Biochemist: The target is a DUF6197 family protein from Streptomyces: MTTRLDEAAVAYEVNTAHIPTEPVNLSDLITGPLDTGPAPMPDLYPTPVAALLQRAHHQLLTGGWCKDALVDEDGARCMLGAIRAETRGDSGLEAAAAAVLLDAVRRRFGDHIESVPSFNDAHGSGRVPTRMVEQAAQLADTRGL

The starting minibinder is: SPIAEVALKYAEIFGPKSERGFDPKVMEAFFKQNGVDAKDFVASLKSPKDFEAYIKEAKKELQ

Structural biologist: Every structure here, and every gain, loss or tie in binding, is computed rather than measured.

Biochemist: Are Lys25→Gln, Ala29→Leu and Gln33→Thr worth making in the binder?

Structural biologist: Probably not; binding is predicted to fall sharply. In the starting helix 2, Lys25 grazes target Ser91, Ala29 rests against it, and Gln33 hydrogen-bonds to the backbone of target Gly92. The variant cannot be placed reliably. Leucine may crowd the surface, or threonine may be too short for that bond.

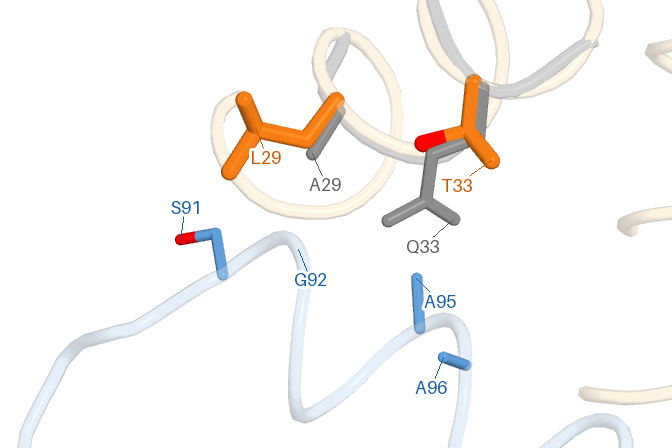
Ala29→Leu and Gln33→Thr overlaid on the earlier pose near target Ser91 and Gly92, with old side chains gray, new ones orange and target residues blue. In every panel, a dashed line is a polar contact in that particular model; only those that persist from model to model count as bonds in the text.

Biochemist: Do Val6→Ile, Glu12→Arg and Asn34→Gln weaken or strengthen the association?

Structural biologist: Neither, by prediction, so the starting design remains the running best. Glu12's salt bridge with target Arg106 gives way to neighboring positive charges, while positions 6 and 34 make no lasting contact. Opposing effects could be cancelling.

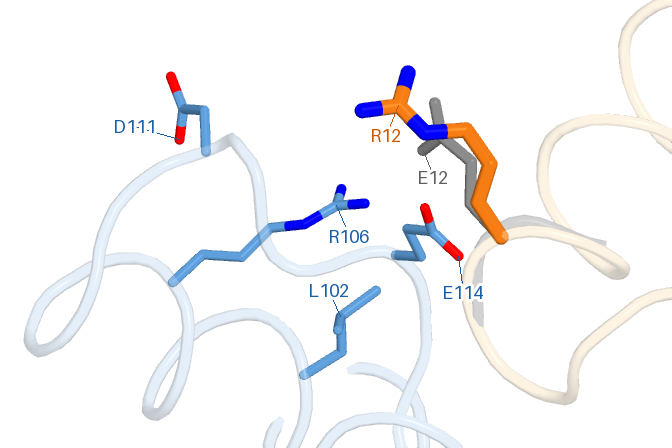
Glu12→Arg near target Leu102 and Arg106.

Biochemist: Which way, if any, would Glu12→Asp, Val26→Glu and Phe30→Trp move binding?

Structural biologist: Far downward in the prediction, with no dependable pose. Besides shortening the acid that pairs with target Arg106, this alters Val26, which lies against target Ser91, Glu94 and Ala95, and Phe30, which touches Ala95. Glu26 might repel Glu94, and tryptophan might be too bulky.

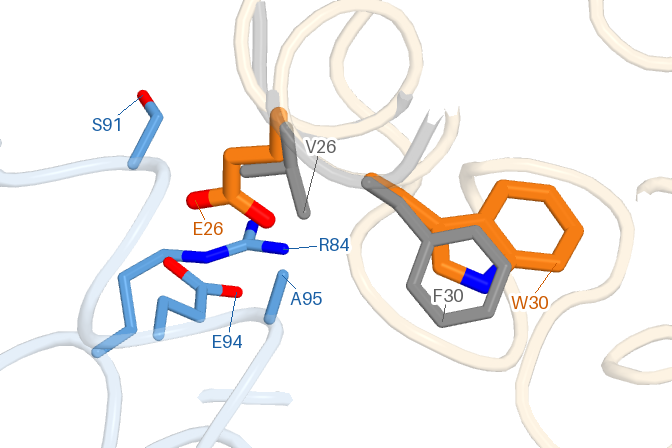
Val26→Glu and Phe30→Trp overlaid on the earlier pose near target Glu94 and Ala95.

Biochemist: Is Val6→Ile worthwhile alone?

Structural biologist: Probably, yes. A gain in binding is predicted, and this becomes the running best. Neither residue steadily touches the target, so contacts don't explain it; the extra carbon may improve helix 1's packing within the binder.

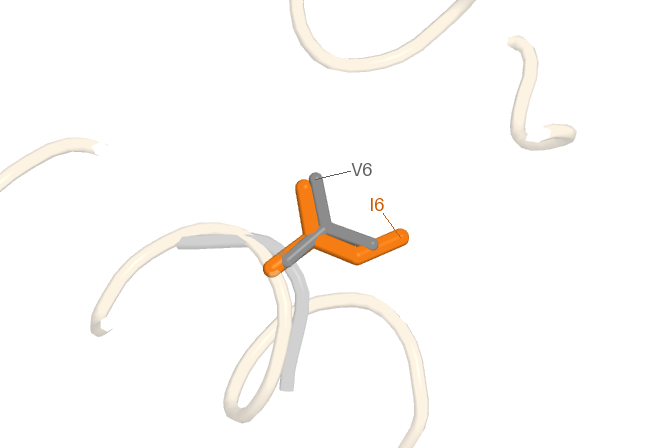
Val6→Ile, with no target residue close enough to draw.

Biochemist: On that background, do Glu12→Arg, Pro16→Ala and Pro48→Leu loosen or tighten binding?

Structural biologist: They are predicted to tighten it, and all carry forward. Position 12 trades its salt bridge for a backbone hydrogen bond to target Arg106, despite their like charges. Positions 16, in a loop, and 48, in helix 4, make no steady contact. Replacing prolines could relax the binder's backbone, but no single mutation can be credited.

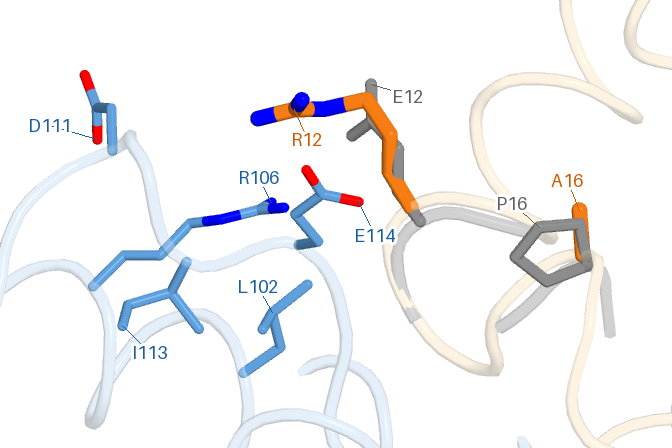
Glu12→Arg and Pro16→Ala, with target Arg106 and Glu114.

Biochemist: Where would Arg12→Glu with Glu57→Lys take binding?

Structural biologist: Upward, by prediction, giving a new running best. Glu12 restores the salt bridge to target Arg106, a plausible benefit. Position 57, in helix 4, has no steady contact before or after, though it may contribute indirectly.

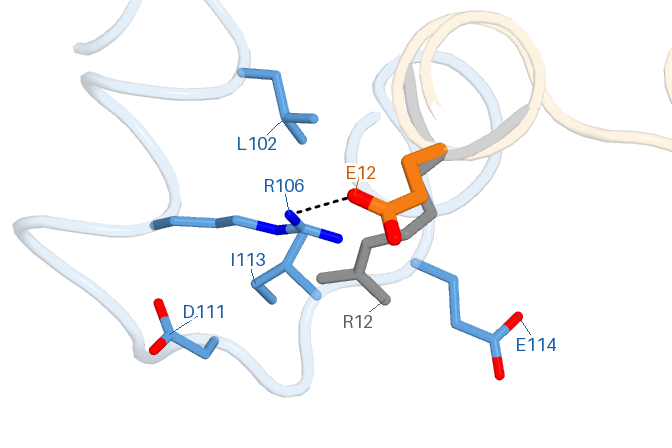
Arg12→Glu near target Leu102 and Arg106.

Biochemist: What about Arg20→Lys and Gly21→Met in the binder's loop. Worth it?

Structural biologist: Probably not; a large loss in binding is predicted. Arg20 lies along target Asp68, Ala69 and Leu70, forms a salt bridge with Asp121, and hydrogen-bonds through its backbone to Arg84. Lysine keeps only the backbone bond. Where Gly21 brushed target Leu80, methionine meets Leu70 and Pro117 and makes a backbone bond to Arg84, but binder Ser18 loses Pro117. Keeping the positive charge apparently isn't enough here.

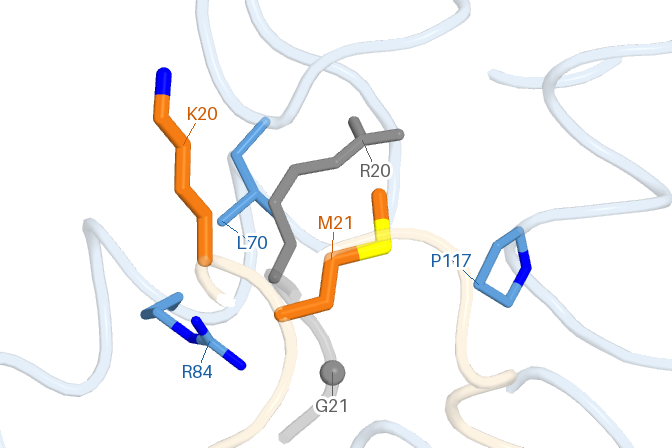
Arg20→Lys and Gly21→Met near target Leu70, Arg84 and Pro117, with the old binder overlaid on the new pose.

Biochemist: Does Ala11→Lys weaken or strengthen the association?

Structural biologist: It is predicted to weaken it. Both residues only skim target Glu114 and Ser115, and lysine gains no salt bridge. The contacts leave the loss unexplained.

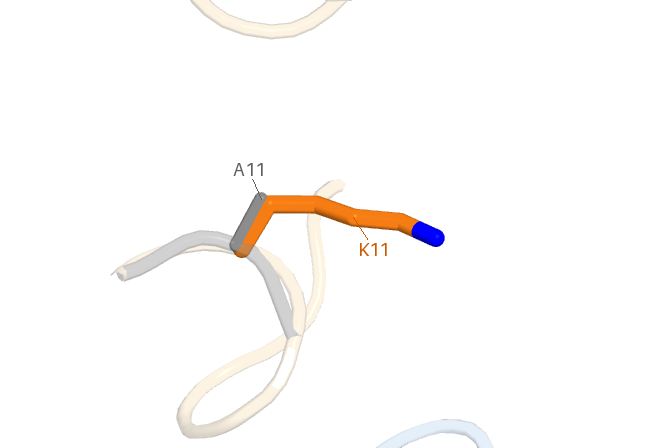
Ala11→Lys, with no target residue close enough to draw.

Biochemist: In what direction would Ile13→Glu, Arg20→Glu and Asp23→Glu move binding?

Structural biologist: Steeply downward in the model, which finds no convincing pose. Ile13 nestles against target Ala98, Ala99 and Leu102, a nonpolar patch where charge is probably costly. Arg20's salt bridge is forfeited too, and position 23 keeps the negative charge that sat near target Glu94.

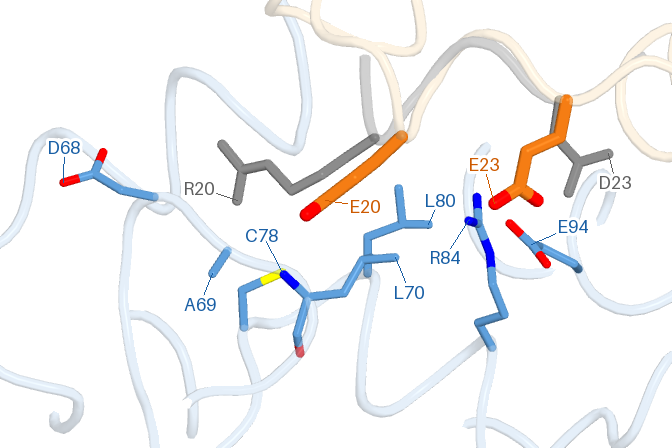
Arg20→Glu and Asp23→Glu overlaid on the earlier pose near target Asp68, Arg84 and Glu94.

Biochemist: Would Arg20→Tyr pay off?

Structural biologist: Probably not; predicted binding drops a long way. The ring lies against target Ala69, Leu70, Cys78, Leu80 and Pro117, and the backbone bond to Arg84 survives, but the Asp68 contact and Asp121 salt bridge disappear. This isolated mutation suggests that nonpolar packing cannot replace arginine's pairing with an acidic site.

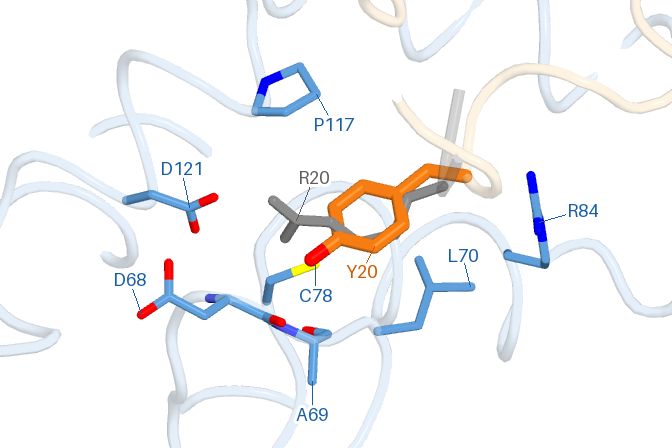
Arg20→Tyr among target Asp68, Leu70, Pro117 and Asp121.

Biochemist: Does Arg20→Tyr together with Gln33→Leu strengthen or weaken binding?

Structural biologist: It weakens predicted binding greatly against the running best, and the pose becomes uncertain. On top of losing arginine, the binder has a leucine side chain that cannot hydrogen-bond to target Gly92.

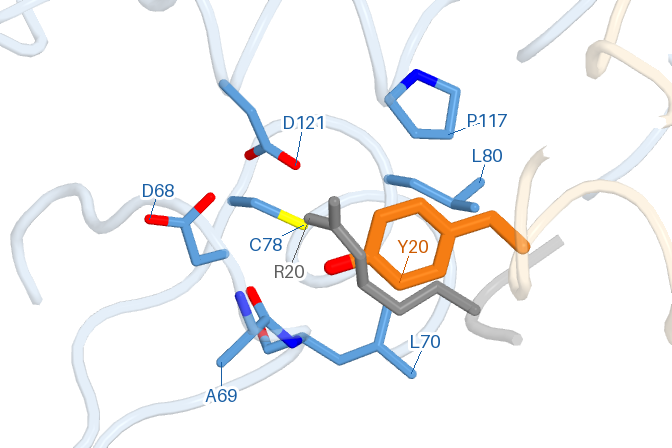
Arg20→Tyr near target Asp68, Leu70 and Asp121.

Biochemist: Which way would Ala11→Leu, Val26→Gln and Phe30→Tyr shift binding?

Structural biologist: Far downward, by prediction, without a trustworthy pose. Ala11 is peripheral, but Val26 and Phe30 both cover target Ala95. Larger, more polar replacements may suit that methyl group poorly, though the effects can't be separated.

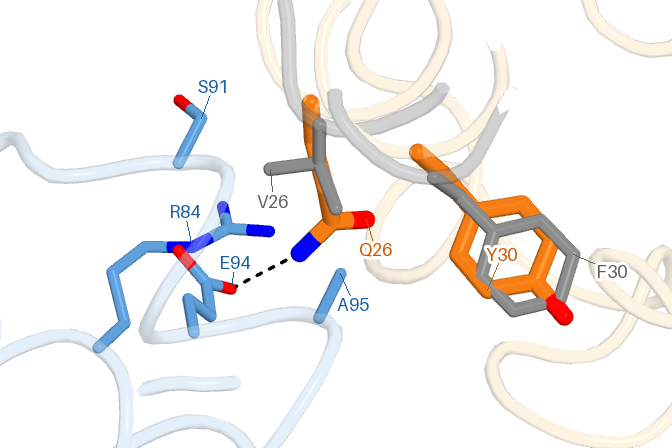
Val26→Gln and Phe30→Tyr near target Ser91, Glu94 and Ala95.

Biochemist: Are Ser18→Thr, Arg20→Leu and Gln33→Arg worth having?

Structural biologist: Probably not; binding is expected to fall heavily, and no clear pose emerges. Leucine cannot pair with target Asp121, while the other mutations may disturb Ser18's fit against target Pro117 and Gln33's bond to target Gly92.

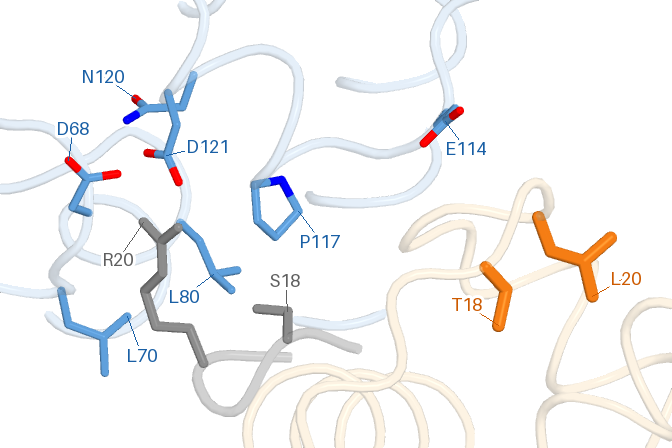
Arg20→Leu and Ser18→Thr overlaid on the earlier pose near target Pro117 and Asp121.

Biochemist: Do Ile13→Leu and Phe30→Tyr weaken or strengthen the association?

Structural biologist: They weaken it greatly in the prediction. Leu13 still meets target Ala98, Ala99 and Leu102 and keeps the backbone-to-backbone hydrogen bond with Val116; Tyr30 still touches target Ala95. Only binder Ser18's contact with target Pro117 goes, which hardly explains so large a loss. Exact shape may matter.

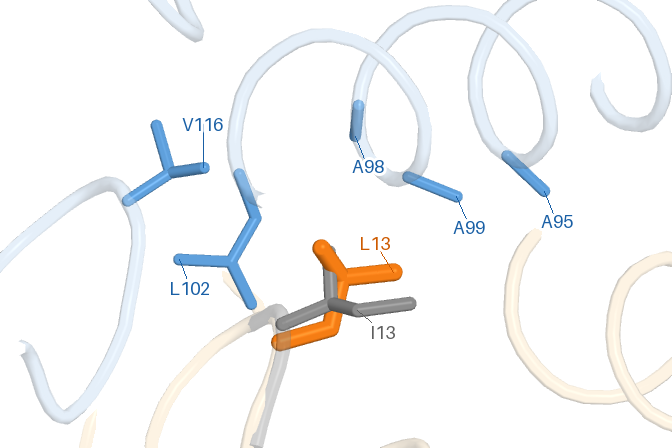
Ile13→Leu among target Ala98, Ala99, Leu102 and Val116.

Biochemist: In what direction, if any, would Phe14→Ile move binding?

Structural biologist: Sharply downward, the model says. Phe14, in helix 1, spans target Leu80 and Ala98, whereas isoleucine reaches only Leu80. Binder Asp23 no longer sits close to target Glu94, but any relief seems outweighed by losing the ring's reach.

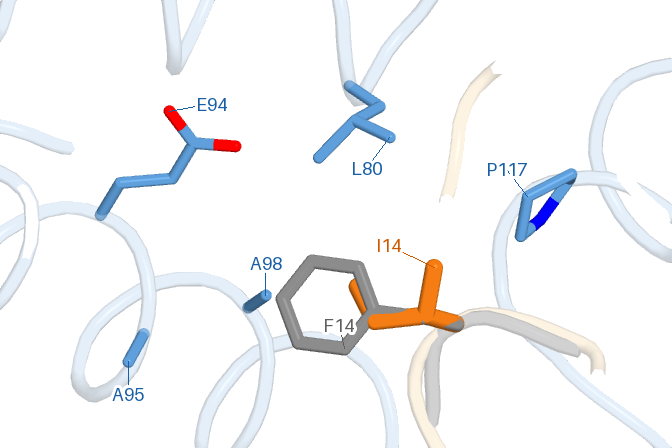
Phe14→Ile near target Leu80 and Ala98.

Biochemist: And Glu12→Asp with Arg20→Glu. Worth it?

Structural biologist: Probably not; binding is predicted to fall. Asp12 keeps the salt bridge to target Arg106. Glu20 retains target Ala69, Leu70 and Arg84 and hydrogen-bonds to Ala69's backbone, but loses Asp68 and faces Asp121 with a like charge. Binder Gln33 gains packing against target Gly92. The charge reversal is the likelier cause, yet tyrosine at 20 costs more, so charge isn't everything.

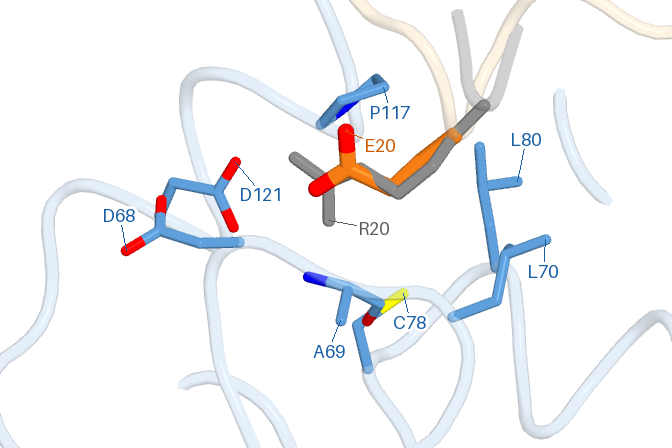
Arg20→Glu near target Ala69, Leu70 and Asp121.

Biochemist: Do Ala11→Lys, Glu12→Gln and Val26→Tyr loosen or tighten binding?

Structural biologist: They are predicted to loosen it drastically, leaving the placement unresolved. Lys11 is unfavorable alone, neutral Gln12 cannot form a salt bridge with target Arg106, and tyrosine may overfill valine's space against target Ser91, Glu94 and Ala95.

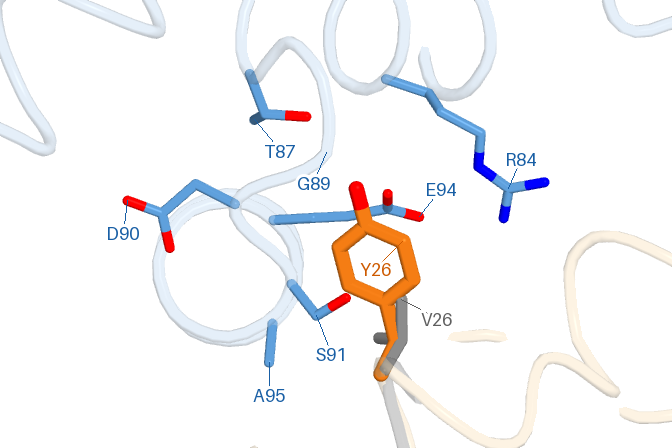
Val26→Tyr overlaid on the earlier pose near target Ser91, Glu94 and Ala95.

Biochemist: Which design comes out best overall?

Structural biologist: The one carrying Val6→Ile, Pro16→Ala, Pro48→Leu and Glu57→Lys, with Glu12 restored: SPIAEIALKYAEIFGAKSERGFDPKVMEAFFKQNGVDAKDFVASLKSLKDFEAYIKKAKKELQ

Its interface is confidently modelled, and its predicted binding is far better than at the start. None of those mutations steadily touches the target, so they may act through the binder's own fold.

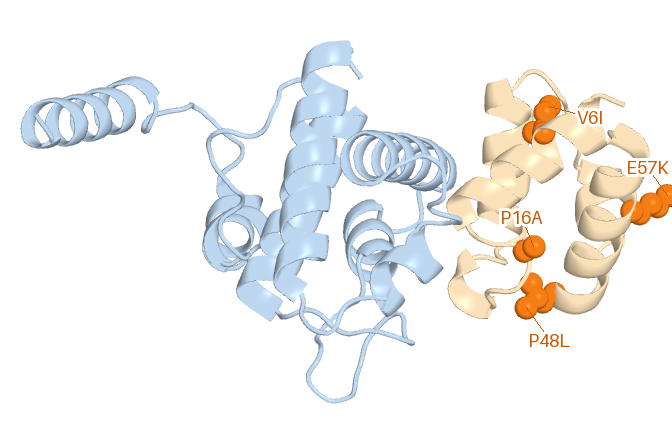
The final complex, with the target pale blue, the binder pale orange and side chains that differ from the start as orange spheres.

Biochemist: So what does this target want from a binder?

Structural biologist: The predictions favor arginine at 20, reaching target Asp121, and phenylalanine at 14, spanning target Leu80 and Ala98; single mutations support both. They also favor nonpolar Ile13 against target Ala98, Ala99 and Leu102, and small Ser18 against target Pro117. In helix 2, compact Val26 and Ala29 and aromatic Phe30 cover the target's Ser91 to Ala95 stretch, with Gln33 bonding to target Gly92. Those preferences rest on combined mutations and are less certain. Glutamate at 12 complements target Arg106, although arginine is tolerated.

The predictions argue against replacing Arg20, shrinking Phe14, putting lysine at 11, or adding bulk or charge to the nonpolar contacts. They favor preserving this interface and refining the binder around it.